Fitting an antibody to a helix-turn-helix regulator from Rothia

Our target was a helix-turn-helix transcriptional regulator from Rothia, or possibly one domain of it. The site was mostly helical, mixing charged side chains with aromatic and small nonpolar ones, and it extended into an acidic C-terminal stretch.

The target sequence was: MPRKGTGKANRFSELLNEEIKVLMTRQSQTLVSMEEQTGISRNRLSKSVYNSESPLNTNELDQLCKALGAKPSEVVRRAERALQYESFALAAYRSDEPKGADEIFE

The binder was an antibody Fv, which began as: VH: QVQLVQSGAEVRKPGASVKVSCKASGDTLLYFTVSWVRQAPGQGLEWMGSIRPAFGDTAYAQKFQGRVTITADESTSTAYMELSSLRSEDTAIYYCARSLTPYTALFSWGKGTLVTVSS VL: DIQMTQSPSTLSASIGDRVTITCRASEGIYEKLAWYQQKPGKAPKLLIYKASNLASGAPSRFSGSGSGTDFTLTISSLQPDDFATYYCQQTYLVLRTFGGGTKLEIK

Predicted structure:
Amino acid sequence: MPRKGTGKANRFSELLNEEIKVLMTRQSQTLVSMEEQTGISRNRLSKSVYNSESPLNTNELDQLCKALGAKPSEVVRRAERALQYESFALAAYRSDEPKGADEIFE
Amino acid sequence: QVQLVQSGAEVRKPGASVKVSCKASGDTLLYFTVSWVRQAPGQGLEWMGSIRPAFGDTAYAQKFQGRVTITADESTSTAYMELSSLRSEDTAIYYCARSLTPYTALFSWGKGTLVTVSS
Amino acid sequence: DIQMTQSPSTLSASIGDRVTITCRASEGIYEKLAWYQQKPGKAPKLLIYKASNLASGAPSRFSGSGSGTDFTLTISSLQPDDFATYYCQQTYLVLRTFGGGTKLEIK
Repeated sequence: MPRKGTGKANRFSELLNEEIKVLMTRQSQTLVSMEEQTGISRNRLSKSVYNSESPLNTNELDQLCKALGAKPSEVVRRAERALQYESFALAAYRSDEPKGADEIFE
Repeated sequence: QVQLVQSGAEVRKPGASVKVSCKASGDTLLYFTVSWVRQAPGQGLEWMGSIRPAFGDTAYAQKFQGRVTITADESTSTAYMELSSLRSEDTAIYYCARSLTPYTALFSWGKGTLVTVSS
Repeated sequence: DIQMTQSPSTLSASIGDRVTITCRASEGIYEKLAWYQQKPGKAPKLLIYKASNLASGAPSRFSGSGSGTDFTLTISSLQPDDFATYYCQQTYLVLRTFGGGTKLEIK
């Protein structure tokens, strides 16, 4: 039997992936440089970190954080705050915009 | 409802700096990503950089790295873009715009600030 | 950086025409693309996000399609209000880039 995958990334996992991208951008890291440092393939990184087709697993998060000089706890905390602030932004946006705008921007 | 209100037109000489402001009315800038986009006369749109005020992190297009500084004051719900070492080719309309994340569309735009650089 | 190439740079069309504008990315960006409309003297306005989703307040005659590197904006029946300049933008990287724009003119 084939192994069942983890499925699509939920919103928290997407924001976690986005925080990894932010760190990569600040350090001028590329998919190639991250593959070299972590052993995680460029295709896997592109599908998870950049497209959120699936969530990062905890081993991958650990390896990425080590390569980026970040604590996993800090990355998780930033994702949690990003999720909270997105909720506040959507609430503020909905109060000022026409109906149907709440899912326009993910 | 929510409008991004930008500071007025500026005239500068080459070599000077300019600082343009962008204020969100009616809500907090804290929860959004703010981008700066410029447009020279008769030209297209050019993305300059962004800030997440809640996190304090910024990103700059390579073309402007070292000349542009983007900041935010959360207490006044105002973002700023400062461009230094001005040249005549920096004459443009400078827009602020916001998005929900660094990776989502710019759903709200200021009206723009004309900056003219002339000798 | 990701280069965004729009074509055509200028397009002449008549009211009622079906109009198609294209945007090509220099590398795969999935569906991470937005379209903006800009009229003379005005700020750009979001039209399409995530390649195919119509922004709030945009007319239903506008539609977007594509993924990967090739994207299109379609106006099913051109109206007088649609004569403007259109820009695509990749939102795949933090370092965003715009296409060069397509000016849509009356024939």

Its heavy and light chain residues carry the prefixes H: and L:, numbered sequentially along each chain rather than by an antibody scheme. Residues without a prefix belong to the target. All the structures and binding outcomes here were computed, and none was measured.

At the outset, the heavy chain lay against the helix running from R78 to A89 and reached across to E18, E19 and K21. The light chain met T25, the region around Y50, and E106. Each variant was compared with the baseline, meaning the best design up to that point.

The H:A54->G variant gained predicted affinity. In CDR-H2, the alanine had packed against Y85, whereas the glycine made a backbone hydrogen bond to R81. Removing the methyl group may have let the loop settle closer to the helix. Elsewhere, H:D57 picked up a salt bridge to R26, and L:K50 lost one to E106. This became the baseline.

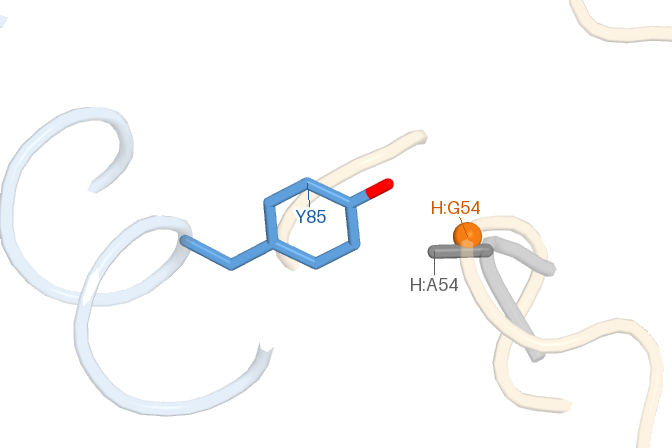
H:A54->G beside Y85, with the old side chain in gray, the new one in orange and the target in blue. These views use one predicted model apiece and draw its polar contacts as dashes; the text goes by what most predictions agree on, which may be fewer bonds.

H:Y31->W + H:F32->M + H:T101->S was predicted to underperform the baseline. In CDR-H1, the tryptophan covered Y85, F88 and A89 as the tyrosine had, but the methionine left A89 for Y93. Position H:101, in CDR-H3, only grazed the target either way. Losing the phenylalanine's fit against A89 may have mattered, though the three mutations could not be separated.

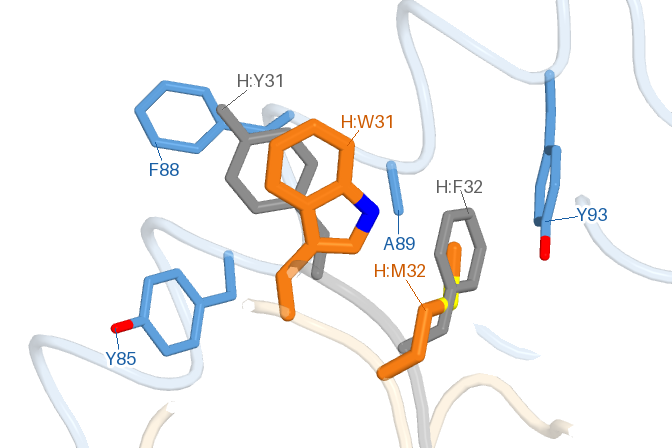
H:Y31->W and H:F32->M near Y85, F88, A89 and Y93.

L:Y49->N seemed not to matter for predicted binding. This framework tyrosine had rested on D102, E103 and E106, and the shorter asparagine made no lasting contact. Apparently a ring against that acidic tail contributed little. We kept the baseline.

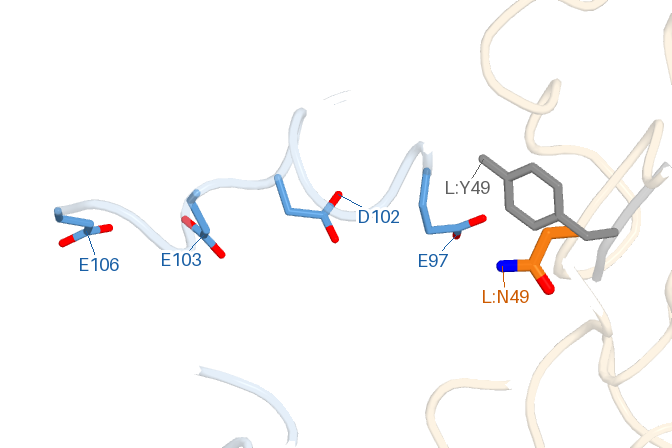
L:Y49->N near E97, D102, E103 and E106.

For H:F32->V + H:L100->P + L:Y49->F, modelled binding showed a loss relative to the baseline. The valine scarcely reached A89, and L:F49 lost hold of the tail. In CDR-H3, the proline gave up the leucine's packing against E86, I104 and F105. Since losing the L:Y49 contacts had just been tolerated, the heavy chain mutations were the likelier cause, both having removed nonpolar contact.

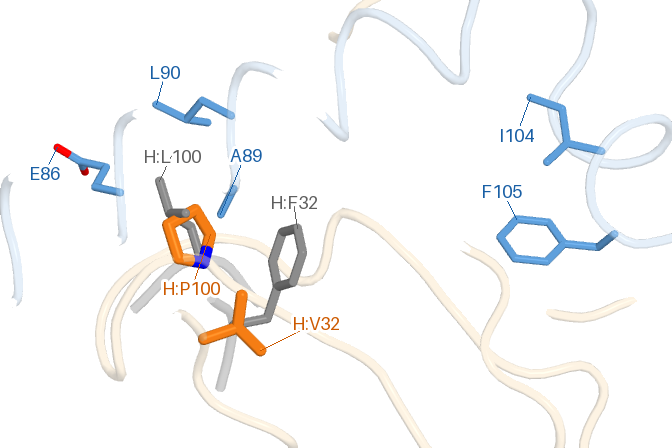
H:L100->P and H:F32->V near E86, A89, I104 and F105.

The L:S56->R variant kept its predicted affinity. The CDR-L2 serine had touched G100, while the arginine formed a salt bridge with E97 and a hydrogen bond to the P98 backbone. Why no gain? An exposed ion pair on a loop may barely repay the cost of shedding water and ordering the side chains. The baseline stood.

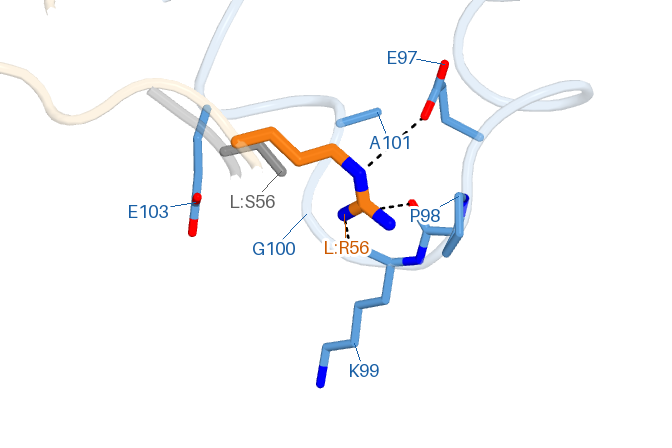
L:S56->R beside the target loop containing E97, P98 and G100.

H:Y31->P fell short of the baseline in the predictions. The proline still touched Y85, F88 and A89, so the identity of its partners did not explain the loss, although H:L100 did slip off E86. Proline offers less surface than tyrosine and constrains the backbone, and either could have spoiled the fit.

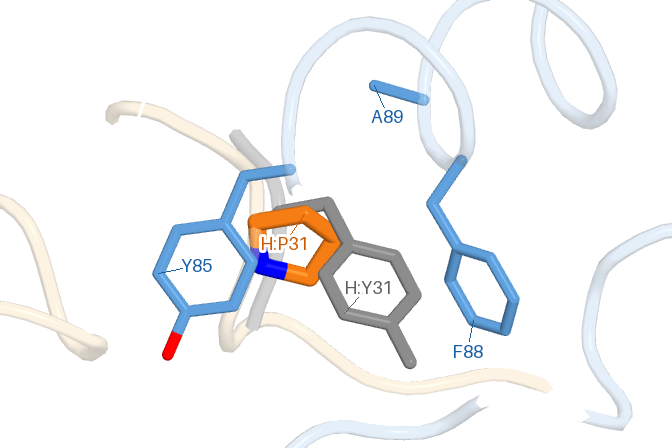
H:Y31->P against Y85, F88 and A89.

H:R52->Y + H:G54->E + H:Y103->H seemed to hurt predicted binding badly. Before, H:R52 had formed a salt bridge with E19, H:G54 had bonded to R81, and H:Y103 had lain against E18, K21 and V22. Afterward, the antibody could not be placed reliably, so there were no new contacts to read. Removing a positive charge near E19 while adding a side chain at the glycine was a plausible cause, but no single mutation could be blamed.

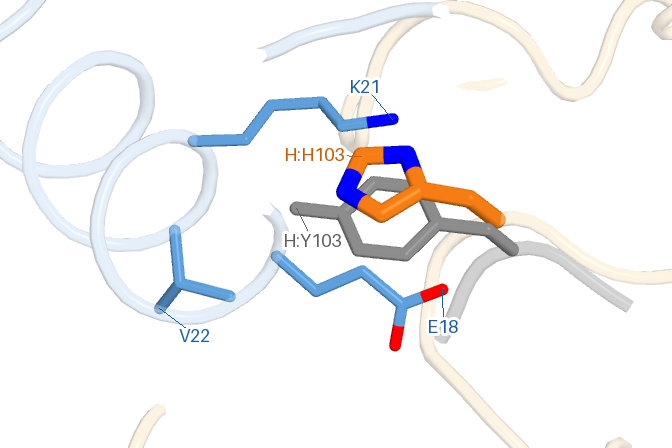
H:Y103->H with E18, K21 and V22.

With H:Y103->F, computed binding showed a large gain over the baseline. The CDR-H3 ring stayed against E18, K21 and V22, but lost the tyrosine's hydrogen bond to the V22 backbone. Meanwhile, H:T101 gained a hydrogen bond to E18. Perhaps the hydroxyl had held the loop in a less favorable position. The H:D57 salt bridge to R26 disappeared too, suggesting it was dispensable. We carried this mutation forward.

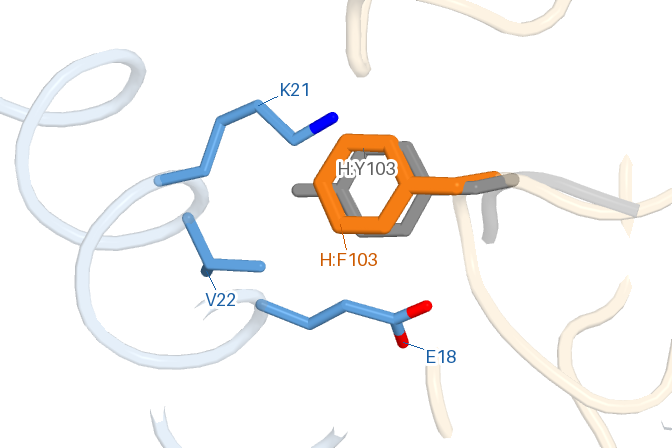
H:Y103->F against E18, K21 and V22.

The H:L30->A + H:Y31->M + H:F103->V variant held on to its predicted affinity. Position H:30 only brushed Y85 with either residue, and the methionine preserved the contacts with Y85, F88 and A89. The valine reached only E18, but H:P102 now packed against V22 and L:V94 against K21. Those neighbors may have compensated for the missing ring. The baseline was unchanged.

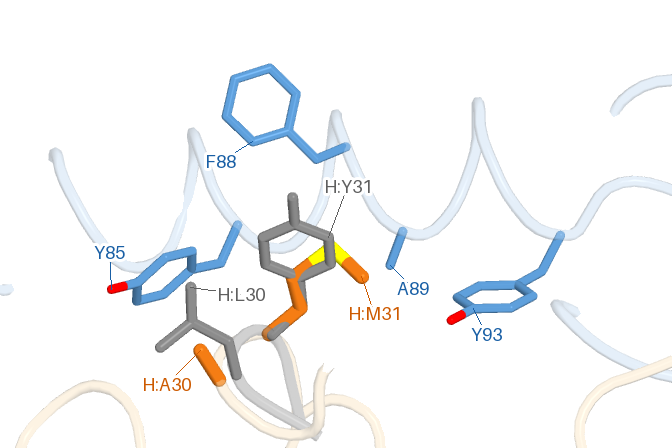
H:Y31->M and H:L30->A near Y85, F88 and A89.

H:T101->S + H:F103->M + L:V94->P matched the baseline in the predictions. The serine lost the threonine's hydrogen bond to E18, and the methionine retained E18 and K21 but not V22. In CDR-L3, the proline added K21 to the valine's contacts with V22 and T25. Losses and gains may have balanced, and the result cast doubt on the H:T101 bond as the whole reason for the earlier gain. We kept none of these mutations.

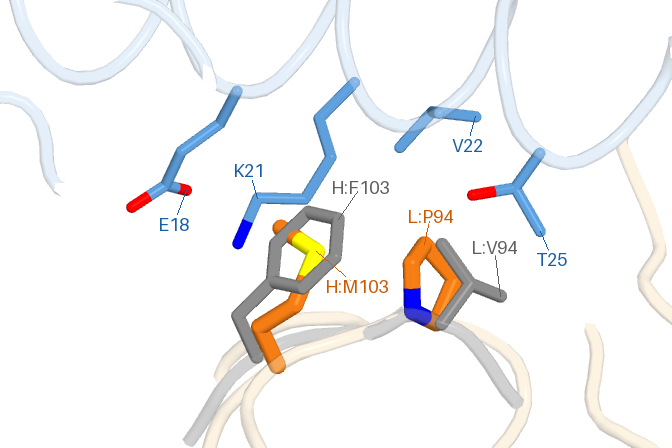
H:F103->M and L:V94->P near E18, K21, V22 and T25.

L:Y30->F appeared to make no difference to predicted binding. The CDR-L1 ring remained against N51 but could no longer hydrogen bond to S46, and L:K32 lost its contact with N51. The bond to S46 was probably worth little more than one to water. The tyrosine stayed.

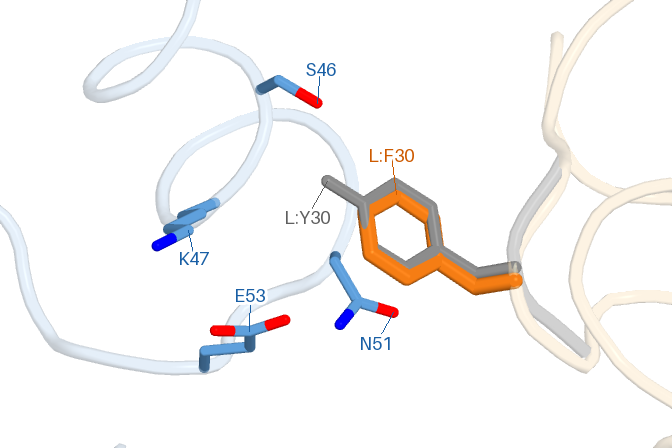
L:Y30->F beside S46 and N51.

For H:T104->S + L:Y92->R + L:L95->R, the predicted result was weaker binding than the baseline. Position H:104 made no stable contact before or after. In CDR-L3, L:R92 retained the backbone hydrogen bond to K21 and the packing against Y50, and added a bond to S46. L:R95, however, only skimmed T25 and S28, where the leucine had packed against T25. That lost packing, or two new positive charges near K21, may have been responsible.

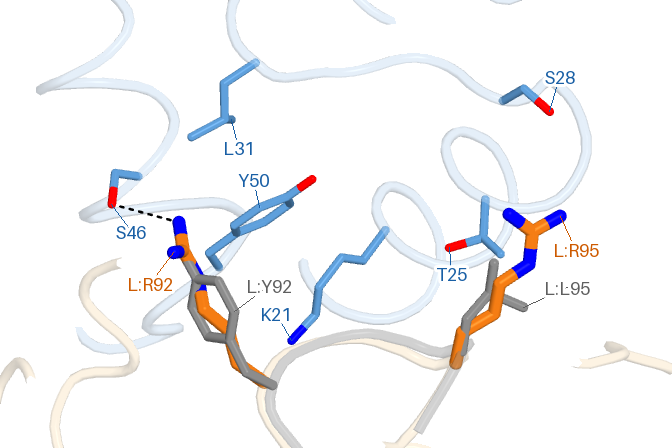
L:Y92->R and L:L95->R near K21, T25, S46 and Y50.

The H:R98->H variant retained its predicted affinity. At the base of CDR-H3, the arginine had hydrogen bonded to Y93, and the histidine found no consistent partner. Elsewhere, H:L30 and L:K50 gained packing while L:L95 left T25. Neither the Y93 bond nor that leucine contact appeared essential, and the baseline remained.

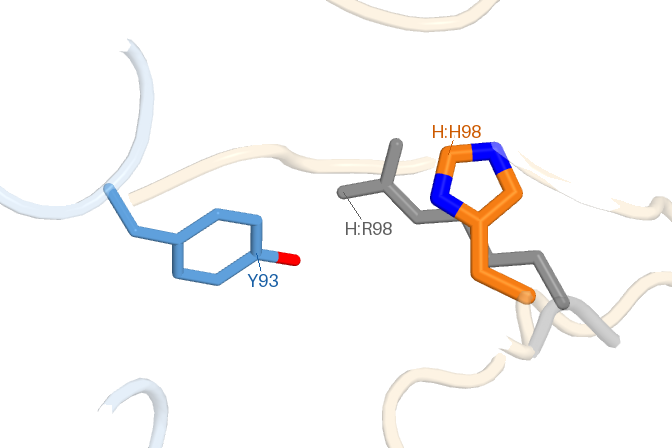
H:R98->H near Y93.

H:F32->Y + H:F103->G + L:Y92->L was predicted to outperform the baseline. H:Y32 kept a ring against A89, and L:L92 kept both the backbone bond to K21 and the packing against Y50. H:G103 traded the phenylalanine's packing for a backbone hydrogen bond to E18. New contacts also joined H:L30 to Y85, H:D57 to R26 and H:T104 to E106. As at H:54, glycine may have allowed a closer approach, but the credit belonged to the set, which became the baseline.

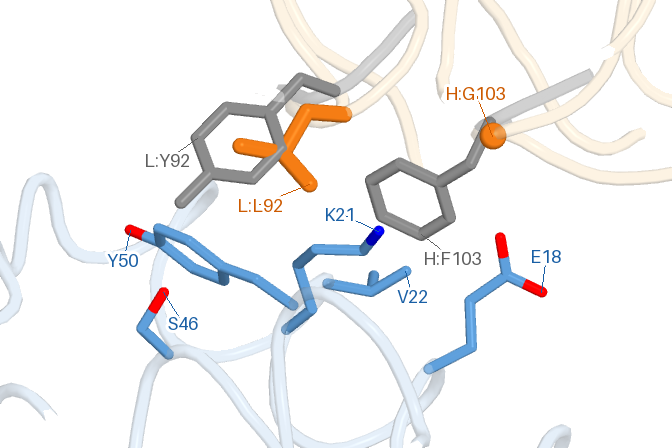
L:Y92->L and H:F103->G near E18, K21, V22 and Y50.

H:F55->L + H:T58->G + L:L92->Y seemed to do considerable harm to predicted binding. In CDR-H2, the phenylalanine had spanned R78, R81, A82 and Y85, and the leucine lost A82. H:L100 also left I104, and H:T104 left E106. Yet new hydrogen bonds appeared, from the H:L55 backbone to R78, from the H:G58 backbone to R26, which the threonine had hardly touched, and from L:Y92 to S46. Because earlier baselines had carried L:Y92, the CDR-H2 mutations were the stronger suspects. A flat ring may suit the long arginine side chains flanking A82 better than a branched leucine does.

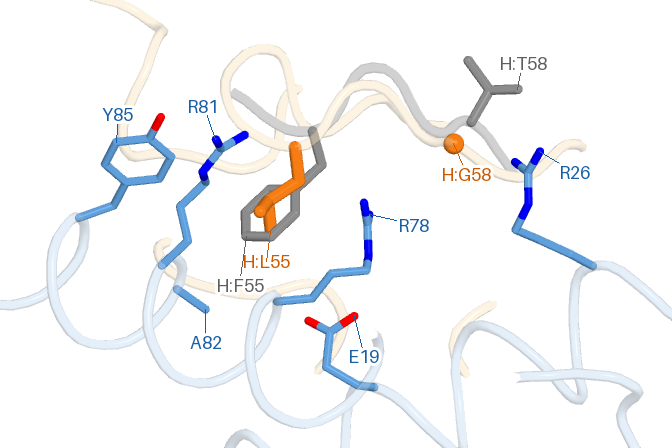
H:F55->L and H:T58->G near R26, R78, R81, A82 and Y85.

With H:G103->N + H:F107->Y + L:K50->W, modelled binding was level with the baseline. The asparagine kept the backbone bond to E18 and both packed against and hydrogen bonded to K21. H:Y107 touched G100 where the phenylalanine had touched I104, and L:W50 just brushed E103 where the lysine had met E106. The E18 bond evidently did not require glycine, and any benefit at K21 may have been offset along the tail. We kept the baseline.

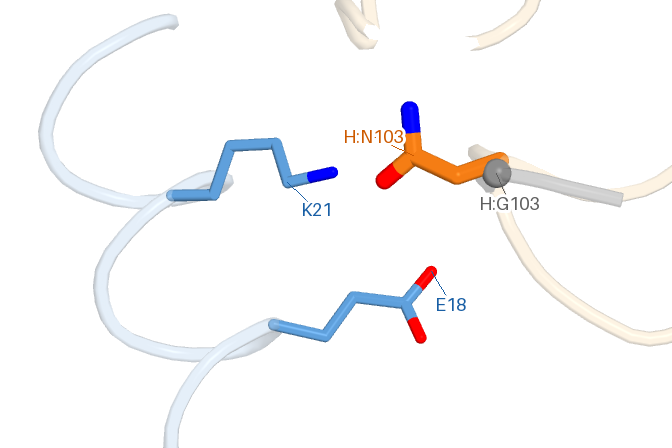
H:G103->N beside E18 and K21.

The best design overall therefore carried H:F32->Y + H:A54->G + H:Y103->G + L:Y92->L. It was predicted to bind far better than the starting antibody, with a confidently modelled interface.

Its sequence was: VH: QVQLVQSGAEVRKPGASVKVSCKASGDTLLYYTVSWVRQAPGQGLEWMGSIRPGFGDTAYAQKFQGRVTITADESTSTAYMELSSLRSEDTAIYYCARSLTPGTALFSWGKGTLVTVSS VL: DIQMTQSPSTLSASIGDRVTITCRASEGIYEKLAWYQQKPGKAPKLLIYKASNLASGAPSRFSGSGSGTDFTLTISSLQPDDFATYYCQQTLLVLRTFGGGTKLEIK

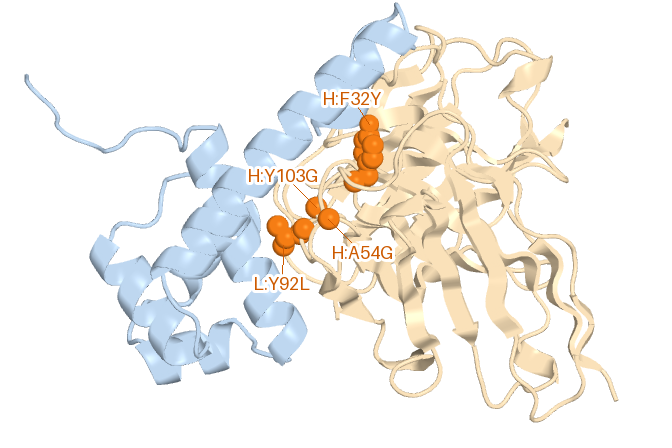
The whole final complex, with the target in pale blue, the binder in pale orange and the side chains that differ from the start as orange spheres.

So what did this target want? Along the R78 to A89 helix, the predictions favored broad nonpolar coverage: tyrosine at H:31, with methionine tolerated in one combination, and aromatic rings at H:32 and H:55. They favored glycine at H:54, with its backbone bonded to R81. The best design also retained H:R52 and H:D57, paired with E19 and R78, and H:L100 against E86, I104 and F105, although none was tested alone.

Around E18, K21 and V22, the predictions favored phenylalanine over tyrosine at H:103, but a ring was optional, and the best combination reached E18 through the glycine backbone. Uncharged side chains from L:92 to L:95 covered Y50, V22 and T25.

The predictions argued against proline at H:31 and, less certainly because other mutations came along, against proline at H:100, losing the rings at H:32 or H:55, replacing H:R52 and H:G54 together, or adding arginines to CDR-L3. Polar contacts with S46, Y93 and E97 counted for little. On balance, the predictions favored a close fit against the helices over extra hydrogen bonds and salt bridges at the edges.